# Fitting a helical minibinder to a bacterial phosphoesterase

A protein surface built from loops presents histidines, charged groups, exposed backbone and hydrophobic side chains close together. A binder must cover the nonpolar parts while replacing the hydrogen bonds that polar groups give up on leaving water. A bacterial phosphoesterase posed this problem for a 90-residue helical minibinder.

Target sequence: MSTRPFIGVVSDTHGYYDDALDELFAGAVRIVHAGDVGGLWVVSRLRELAPVTAVAGNVDLQDETLGLPWEAEARVGGRRVLVCHIGKSLMGRHDPVAEGYDLVVSGHSHKARVEWRDGTLFLNPGAAGRGRFGLPRTAALVELTDDGLEPRLVSLE

Starting binder: MSEEELLEEFLEARRKELEEEGLDEETIEEALEIIEKYGHIKDDMEAIRAVQREPGIYSREVRYLALEGMSYYSALRELLEEEEEEEENQ

This is the structural model for those sequences.
């Protein structure tokens, strides 16, 4: 019996790779990194686990060698996924519900959030960096089921 | 607490964090200068663009640290503003 396919979701690593992600994302069909990656080695480590869709965050724009797009789109198991580091910026360019996206991922705020708007899941996985200023550390999993997407926030404490 | 007081407290905390990471004094002071200059900008894209337009005398590392600090400051400010609104509405 196979486990349900899932998307691993992480953001705001800021150059730090938490080794807990190795076990958390094991078996993921895709990993989404919503920006503020902080260095190519973070993406490289994630790619050892699964194909990676990553976008640039605000700190990444200062390092042109990263080559990350500001916005990315992926199709995973027939589901349309839209990613941008700053959710307000994305919403200024898109109407994801009307455009038929199944999953919208953002970061930046370091605040984990799960919100449904009609049939579209809006997800911020929180921040997976070293943990600063009392802000919590989290990542997320999004299972692909016959009935839809099932998100789960996971503490990295 | 005023926004000015919050930013001052944040800058003090950020300085200590960067000192603990072993960064040199000039790099720290330059990064904090940028945060102090632009940290009051509430529109995330406007703030990022303001830092990106800084004169080229700041290193890539300084700009990275400033933008990272501004991201933390923005997150902290939003958390505290939400807590204050909830308390006032009780």

All structures and effects described here were predicted, and none was measured. Each variant was made from, and compared with, the best design so far, called the reference. Residues belong to the binder unless marked as the target's.

## Variant 1: Y72K/L80F

In predicted binding, Y72K/L80F fell far short of the starting design. Y72, on helix 4, had rested against target H110, R132 and F133, whereas L80 had no steady contact. The variant could not be placed reliably on the target. Loss of the aromatic ring was the likelier cause, although neither change was tested alone.

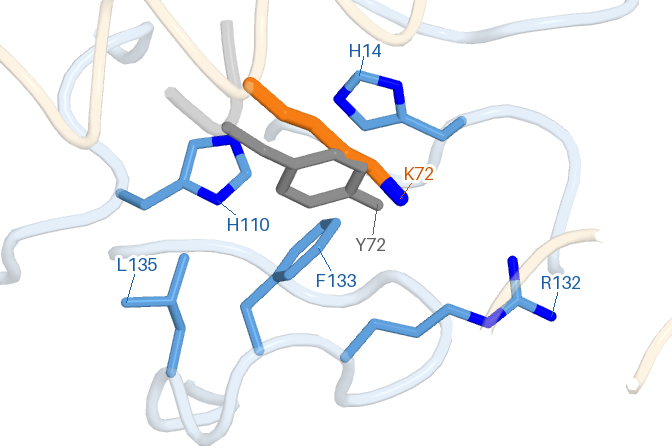
Y72K near target H14, H110, R132, F133 and L135, with the old side chain gray, the new one orange and target residues blue. Dashes in these pictures mark polar contacts in a single prediction; some don't hold up in repeat predictions, and the text doesn't count them.

## Variant 2: Y72S/A75V

Given Y72S/A75V, weaker binding was expected. Serine removed the ring at 72, while valine enlarged a helix 4 alanine that had touched target H110 and L135. Either could have disturbed the fit, but the binding geometry was too uncertain to assign new contacts.

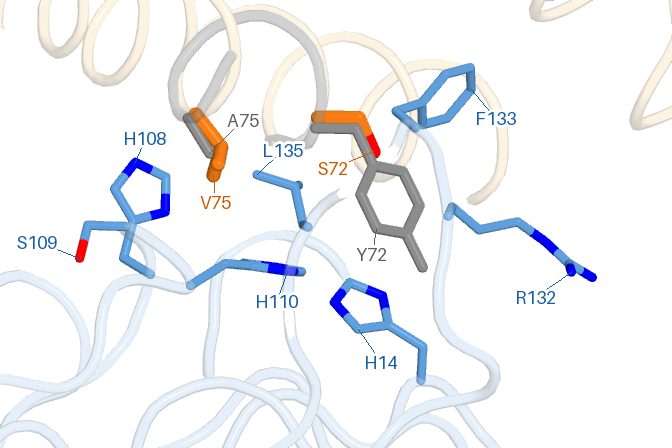
Y72S/A75V laid onto the earlier design's pose, near target H110, R132, F133 and L135.

## Variant 3: E68S

Set against the reference, E68S was superior in computed binding. On helix 4, glutamate had both pressed against target H14 and hydrogen-bonded to it; serine kept just the hydrogen bond. Y64 gained a hydrogen bond to that histidine's backbone, Y72 gained contact with the same residue, and E21 formed a salt bridge to target R130. The shorter side chain probably let its neighbors settle around the histidine. E68S was carried forward.

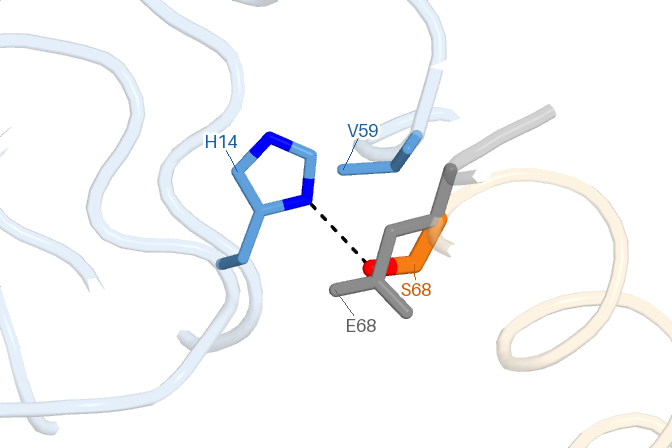
E68S beside target H14 and V59.

## Variant 4: R14Y/L23Y

Introducing R14Y/L23Y raised the predicted affinity. R14, on helix 1, had only grazed target F133, whereas tyrosine lay against it. Loop position 23 had no persistent contact before or after. Aromatic packing offered a plausible explanation, but the two contributions were not separated. Both changes entered the reference.

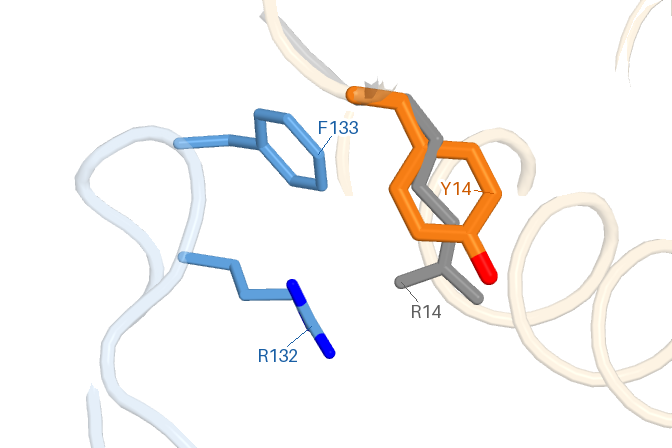
R14Y beside target R132 and F133.

## Variant 5: L67M/A75I

Modelled binding moved downward after L67M/A75I. On helix 4, methionine kept leucine's contact with target V59 and added target N58, while isoleucine added target S109. Farther along, however, L79 and E82 lost their packing against target L135 and K111, respectively. The new contacts may have come at the expense of the helix's overall fit.

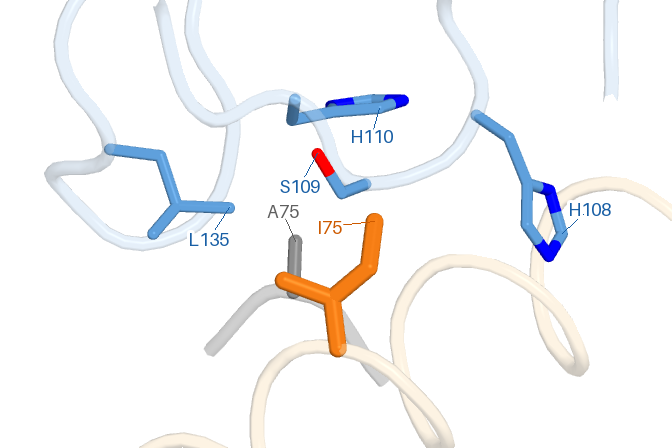
A75I among target H108, S109, H110 and L135.

## Variant 6: E8R/A13Q

For E8R/A13Q, binding was expected to hold about level. On helix 1, position 8 stayed out of the interface, and glutamine at 13 touched target F133 as alanine had. Y14 shifted from target F133 to R132, and Y72 also lost contact with that phenylalanine. The pair was not retained.

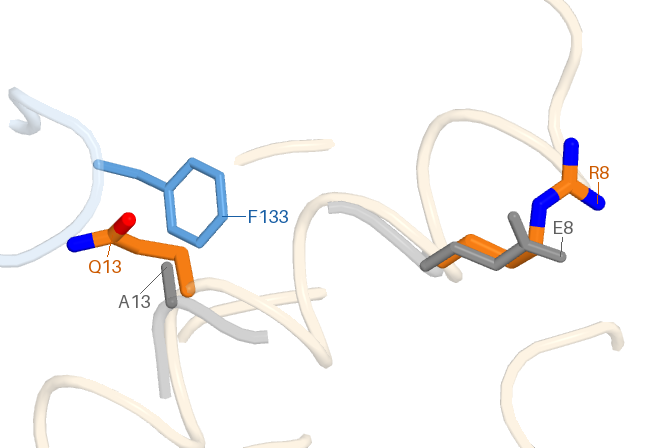
E8R/A13Q with target F133.

## Variant 7: P55K/A75I

The P55K/A75I variant underperformed the reference in predicted binding. Lysine gave loop position 55, previously without a steady partner, a salt bridge to target E64. Isoleucine again reached target S109, but L79 lost target L135 and Y72 lost target H14. Any benefit from the new charge pair was apparently outweighed.

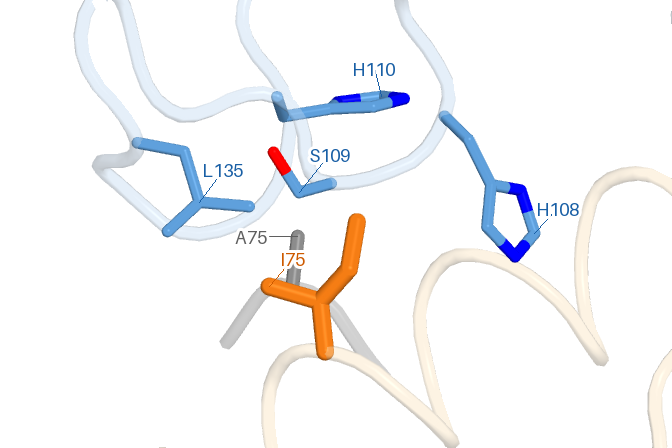
A75I beside target H108, S109, H110 and L135.

## Variant 8: A75I

With A75I alone, binding was expected to be greatly diminished. Alanine had touched target H110 and L135; isoleucine touched target S109 and H110. As in both earlier I75 variants, L79 parted from target L135. This isolated the change as harmful and suggested that a bulky, branched side chain wedged this end of helix 4 away. The contacts did not clearly explain why the paired changes had cost less.

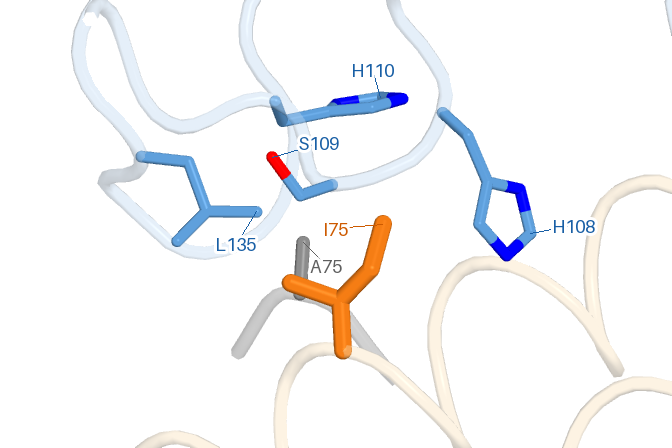
A75I with target H108, S109, H110 and L135.

## Variant 9: E46I/L67M

Compared with the reference, E46I/L67M was inferior in modelled binding. Position 46, on helix 3, had no lasting contact in either form. Methionine at 67 exchanged target V59 for N58, and E21 lost its salt bridge to target R130. Leucine may have matched the hydrophobic valine better, although E46I could also have contributed.

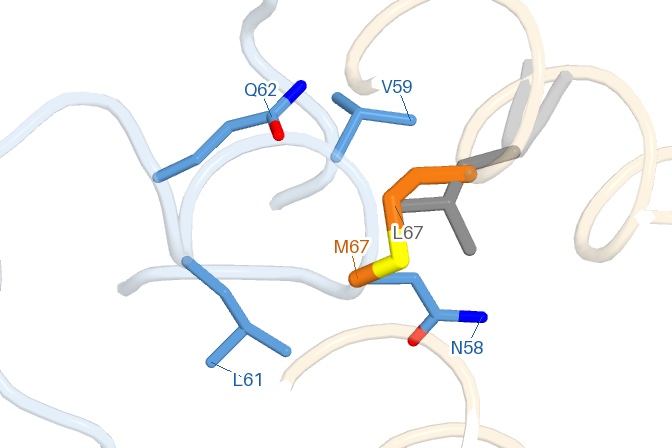
L67M near target N58, V59, L61 and Q62.

## Variant 10: A13I

Introducing A13I lowered the computed affinity. Isoleucine touched target F133 just as alanine had, and contacts were gained elsewhere, including a hydrogen bond from S71 to target H110. The contacts therefore did not explain the decline.

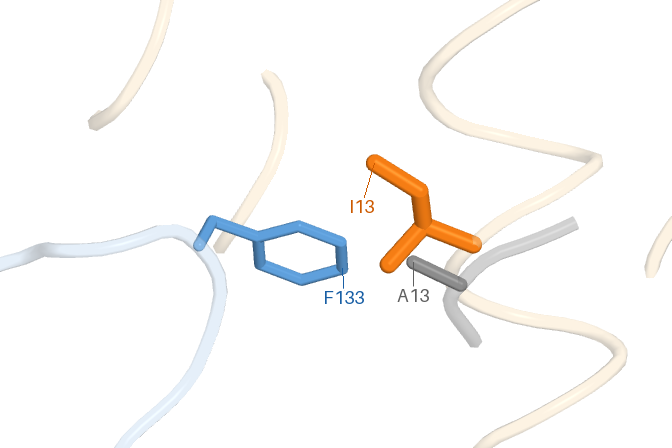
A13I beside target F133.

## Variant 11: L67M/S68R

Predicted binding moved sharply downward after L67M/S68R. Methionine touched target N58 and V59, while arginine lay against target H14 and V59 without serine's hydrogen bond. E21 lost its salt bridges to both target R130 and R132. A long, positive side chain plausibly crowded the histidine and disturbed the arginine-bearing loop, although its effect was not isolated.

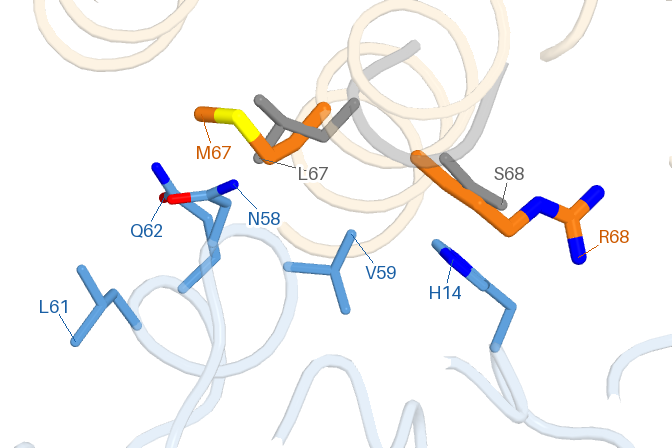
L67M/S68R near target H14, N58, V59, L61 and Q62.

## Variant 12: L67Y

For L67Y, binding was expected to fall steeply. Tyrosine kept the contact with target V59 and extended to target L61 and Q62, but M45 lost target I86 and L79 lost target L135. Accommodating the larger ring probably shifted the binder and loosened hydrophobic packing elsewhere.

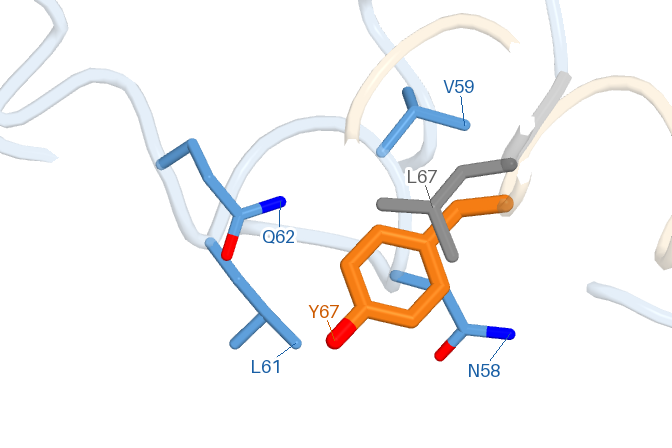
L67Y near target N58, V59, L61 and Q62.

## Variant 13: F10L/E21Q

The F10L/E21Q variant trailed the reference by a wide margin in computed binding. Both changes lay on helix 1. Leucine still touched target F133, though without an aromatic ring. Glutamine still touched target R130 but, being neutral, lost the salt bridges to target R130 and R132. The missing charge was a likely cause, possibly compounded by the smaller residue at 10.

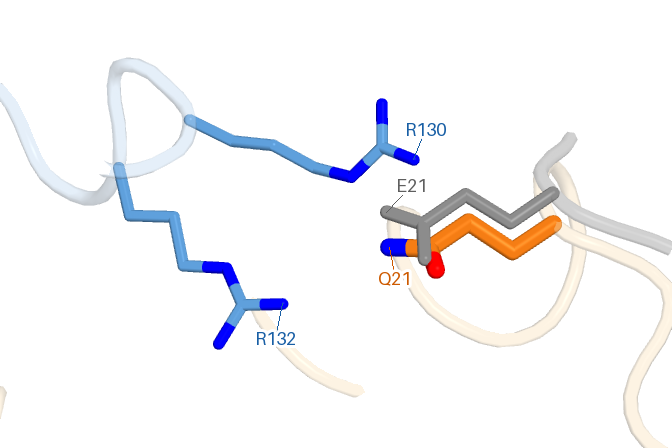
E21Q beside target R130 and R132.

## Variant 14: M45E/S68E

Given M45E/S68E, diminished binding was predicted. On helix 3, position 45 traded packing against target I86 and H108 for a hydrogen bond to target S89. Glutamate at 68 kept the bond to target H14 and paired with target R132, but E21 lost target R130. Reversing the favorable E68S change probably accounted for some of the decline; the share due to M45E remained unknown.

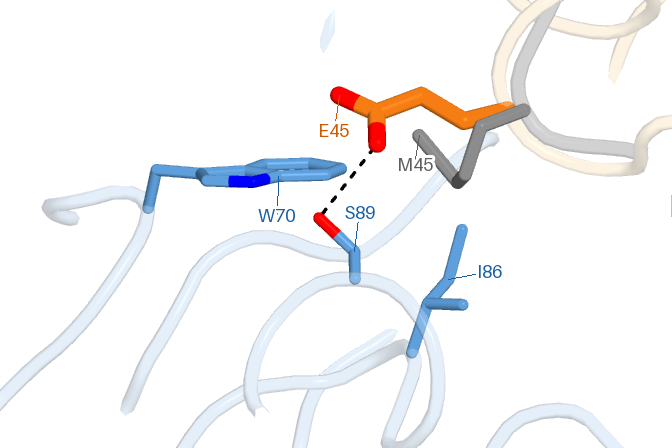
M45E near target W70, I86 and S89, with the old binder laid onto the new pose.

## Variant 15: A13Q/M70L

Set against the reference, A13Q/M70L was superior in predicted binding. Glutamine preserved the contact with target F133, and position 70, on helix 4, had no steady target partner as either residue. Y14 moved from target F133 to R132, and E82 lost packing against target K111. These contacts did not explain the gain. Because A13Q had made little difference alongside E8R, M70L may have helped through the binder's own packing, but it was never tested alone. Both changes were carried forward.

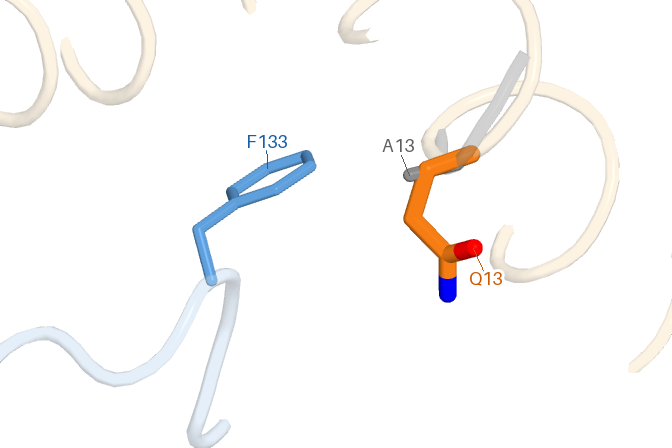
A13Q beside target F133.

## Variant 16: E46I/P55K

Introducing E46I/P55K left the modelled affinity about the same. Neither position engaged the target before or after, and the salt bridge seen earlier between K55 and target E64 did not recur. The reference was kept.

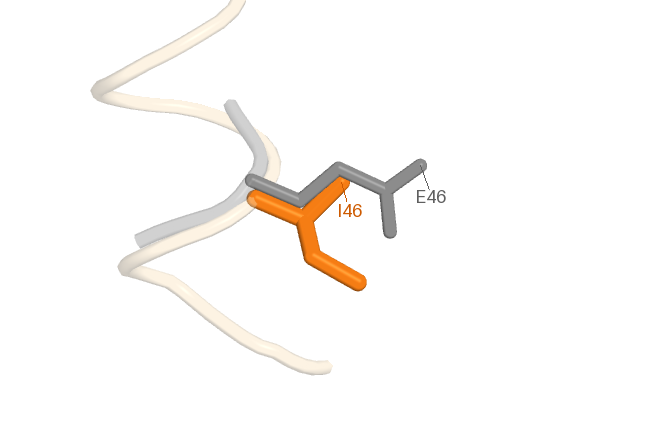
E46I, with no target residue close enough to be drawn.

## Variant 17: R53S/L67M

Computed binding moved downward after R53S/L67M. Position 53, on helix 3, remained outside the interface. Methionine at 67 spread from target V59 to N58 and Q62, while M45 lost target I86 and H108. Every variant containing L67M had fared worse, which cast suspicion on methionine, although it always came with another change.

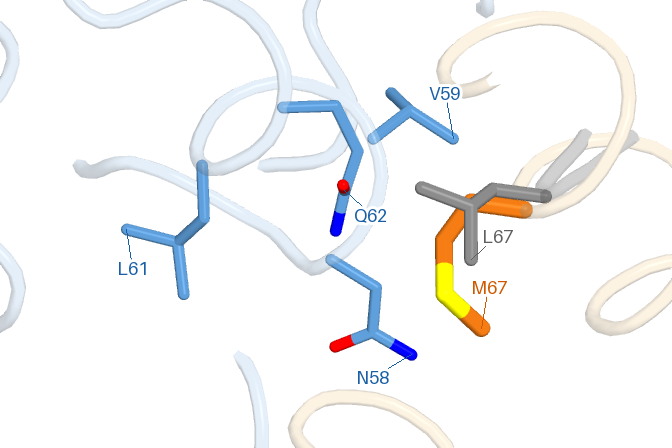
L67M beside target N58, V59, L61 and Q62.

## Variant 18: D44S/S68R

For D44S/S68R, a large fall in binding was expected. D44, on helix 3, had hydrogen-bonded to target H108, which serine scarcely reached. Arginine at 68 again gave up the hydrogen bond to target H14, and E21 again lost target R130. Removing polar partners from two histidines was a plausible cause, with neither change separately accountable.

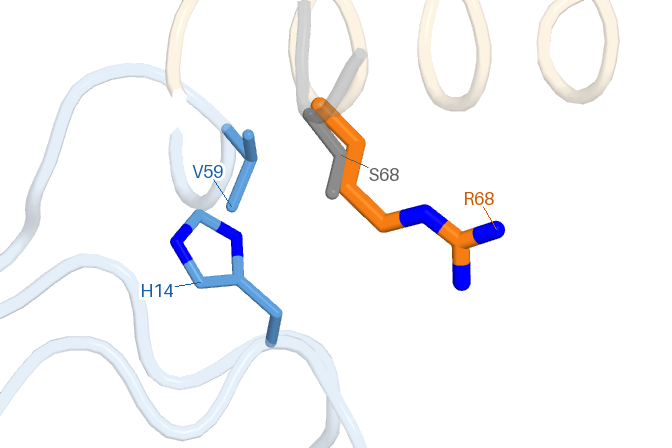
S68R beside target H14 and V59.

## The resulting design

The best design was variant 15, which carried A13Q/R14Y/L23Y/E68S/M70L and was predicted to bind far better than the start, with a confidently modelled interface.

Final binder: MSEEELLEEFLEQYRKELEEEGYDEETIEEALEIIEKYGHIKDDMEAIRAVQREPGIYSREVRYLALSGLSYYSALRELLEEEEEEEENQ

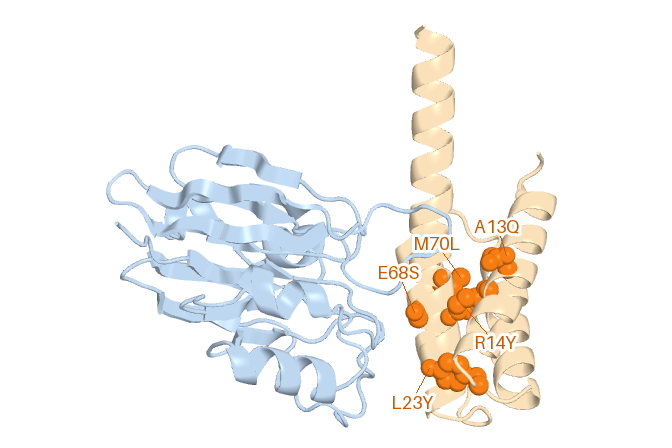
The final complex, with the target pale blue, the binder pale orange and side chains that differ from the start as orange spheres.

## What the target wants from a binder

Along helix 4, the predictions favored large side chains interspersed with small ones. Aromatic Y72 lay against target H14, H110 and R132, Y64 and L67 covered target V59, and L76 and L79 met target F133 and L135. Between them, the preferred residues were a short hydrogen-bonding serine at 68, facing target H14, and alanine at 75, facing target H110 and L135.

On helix 1, the favored design set acidic E17 and E21 against the target's arginines, with F10 and Q13 on target F133 and Y14 on target R132. Helix 3 supplied a hydrogen-bond partner, D44, for target H108 and a hydrophobic M45 for target I86.

Single changes showed that the predictions disfavored isoleucine at 13 or 75, tyrosine at 67 and glutamate at 68. Paired changes argued less directly against methionine at 67, arginine at 68, and removing the ring at 72 or the charge at 21. Overall, the predictions favored preserving the fit of the whole interface over adding local contacts with a larger side chain.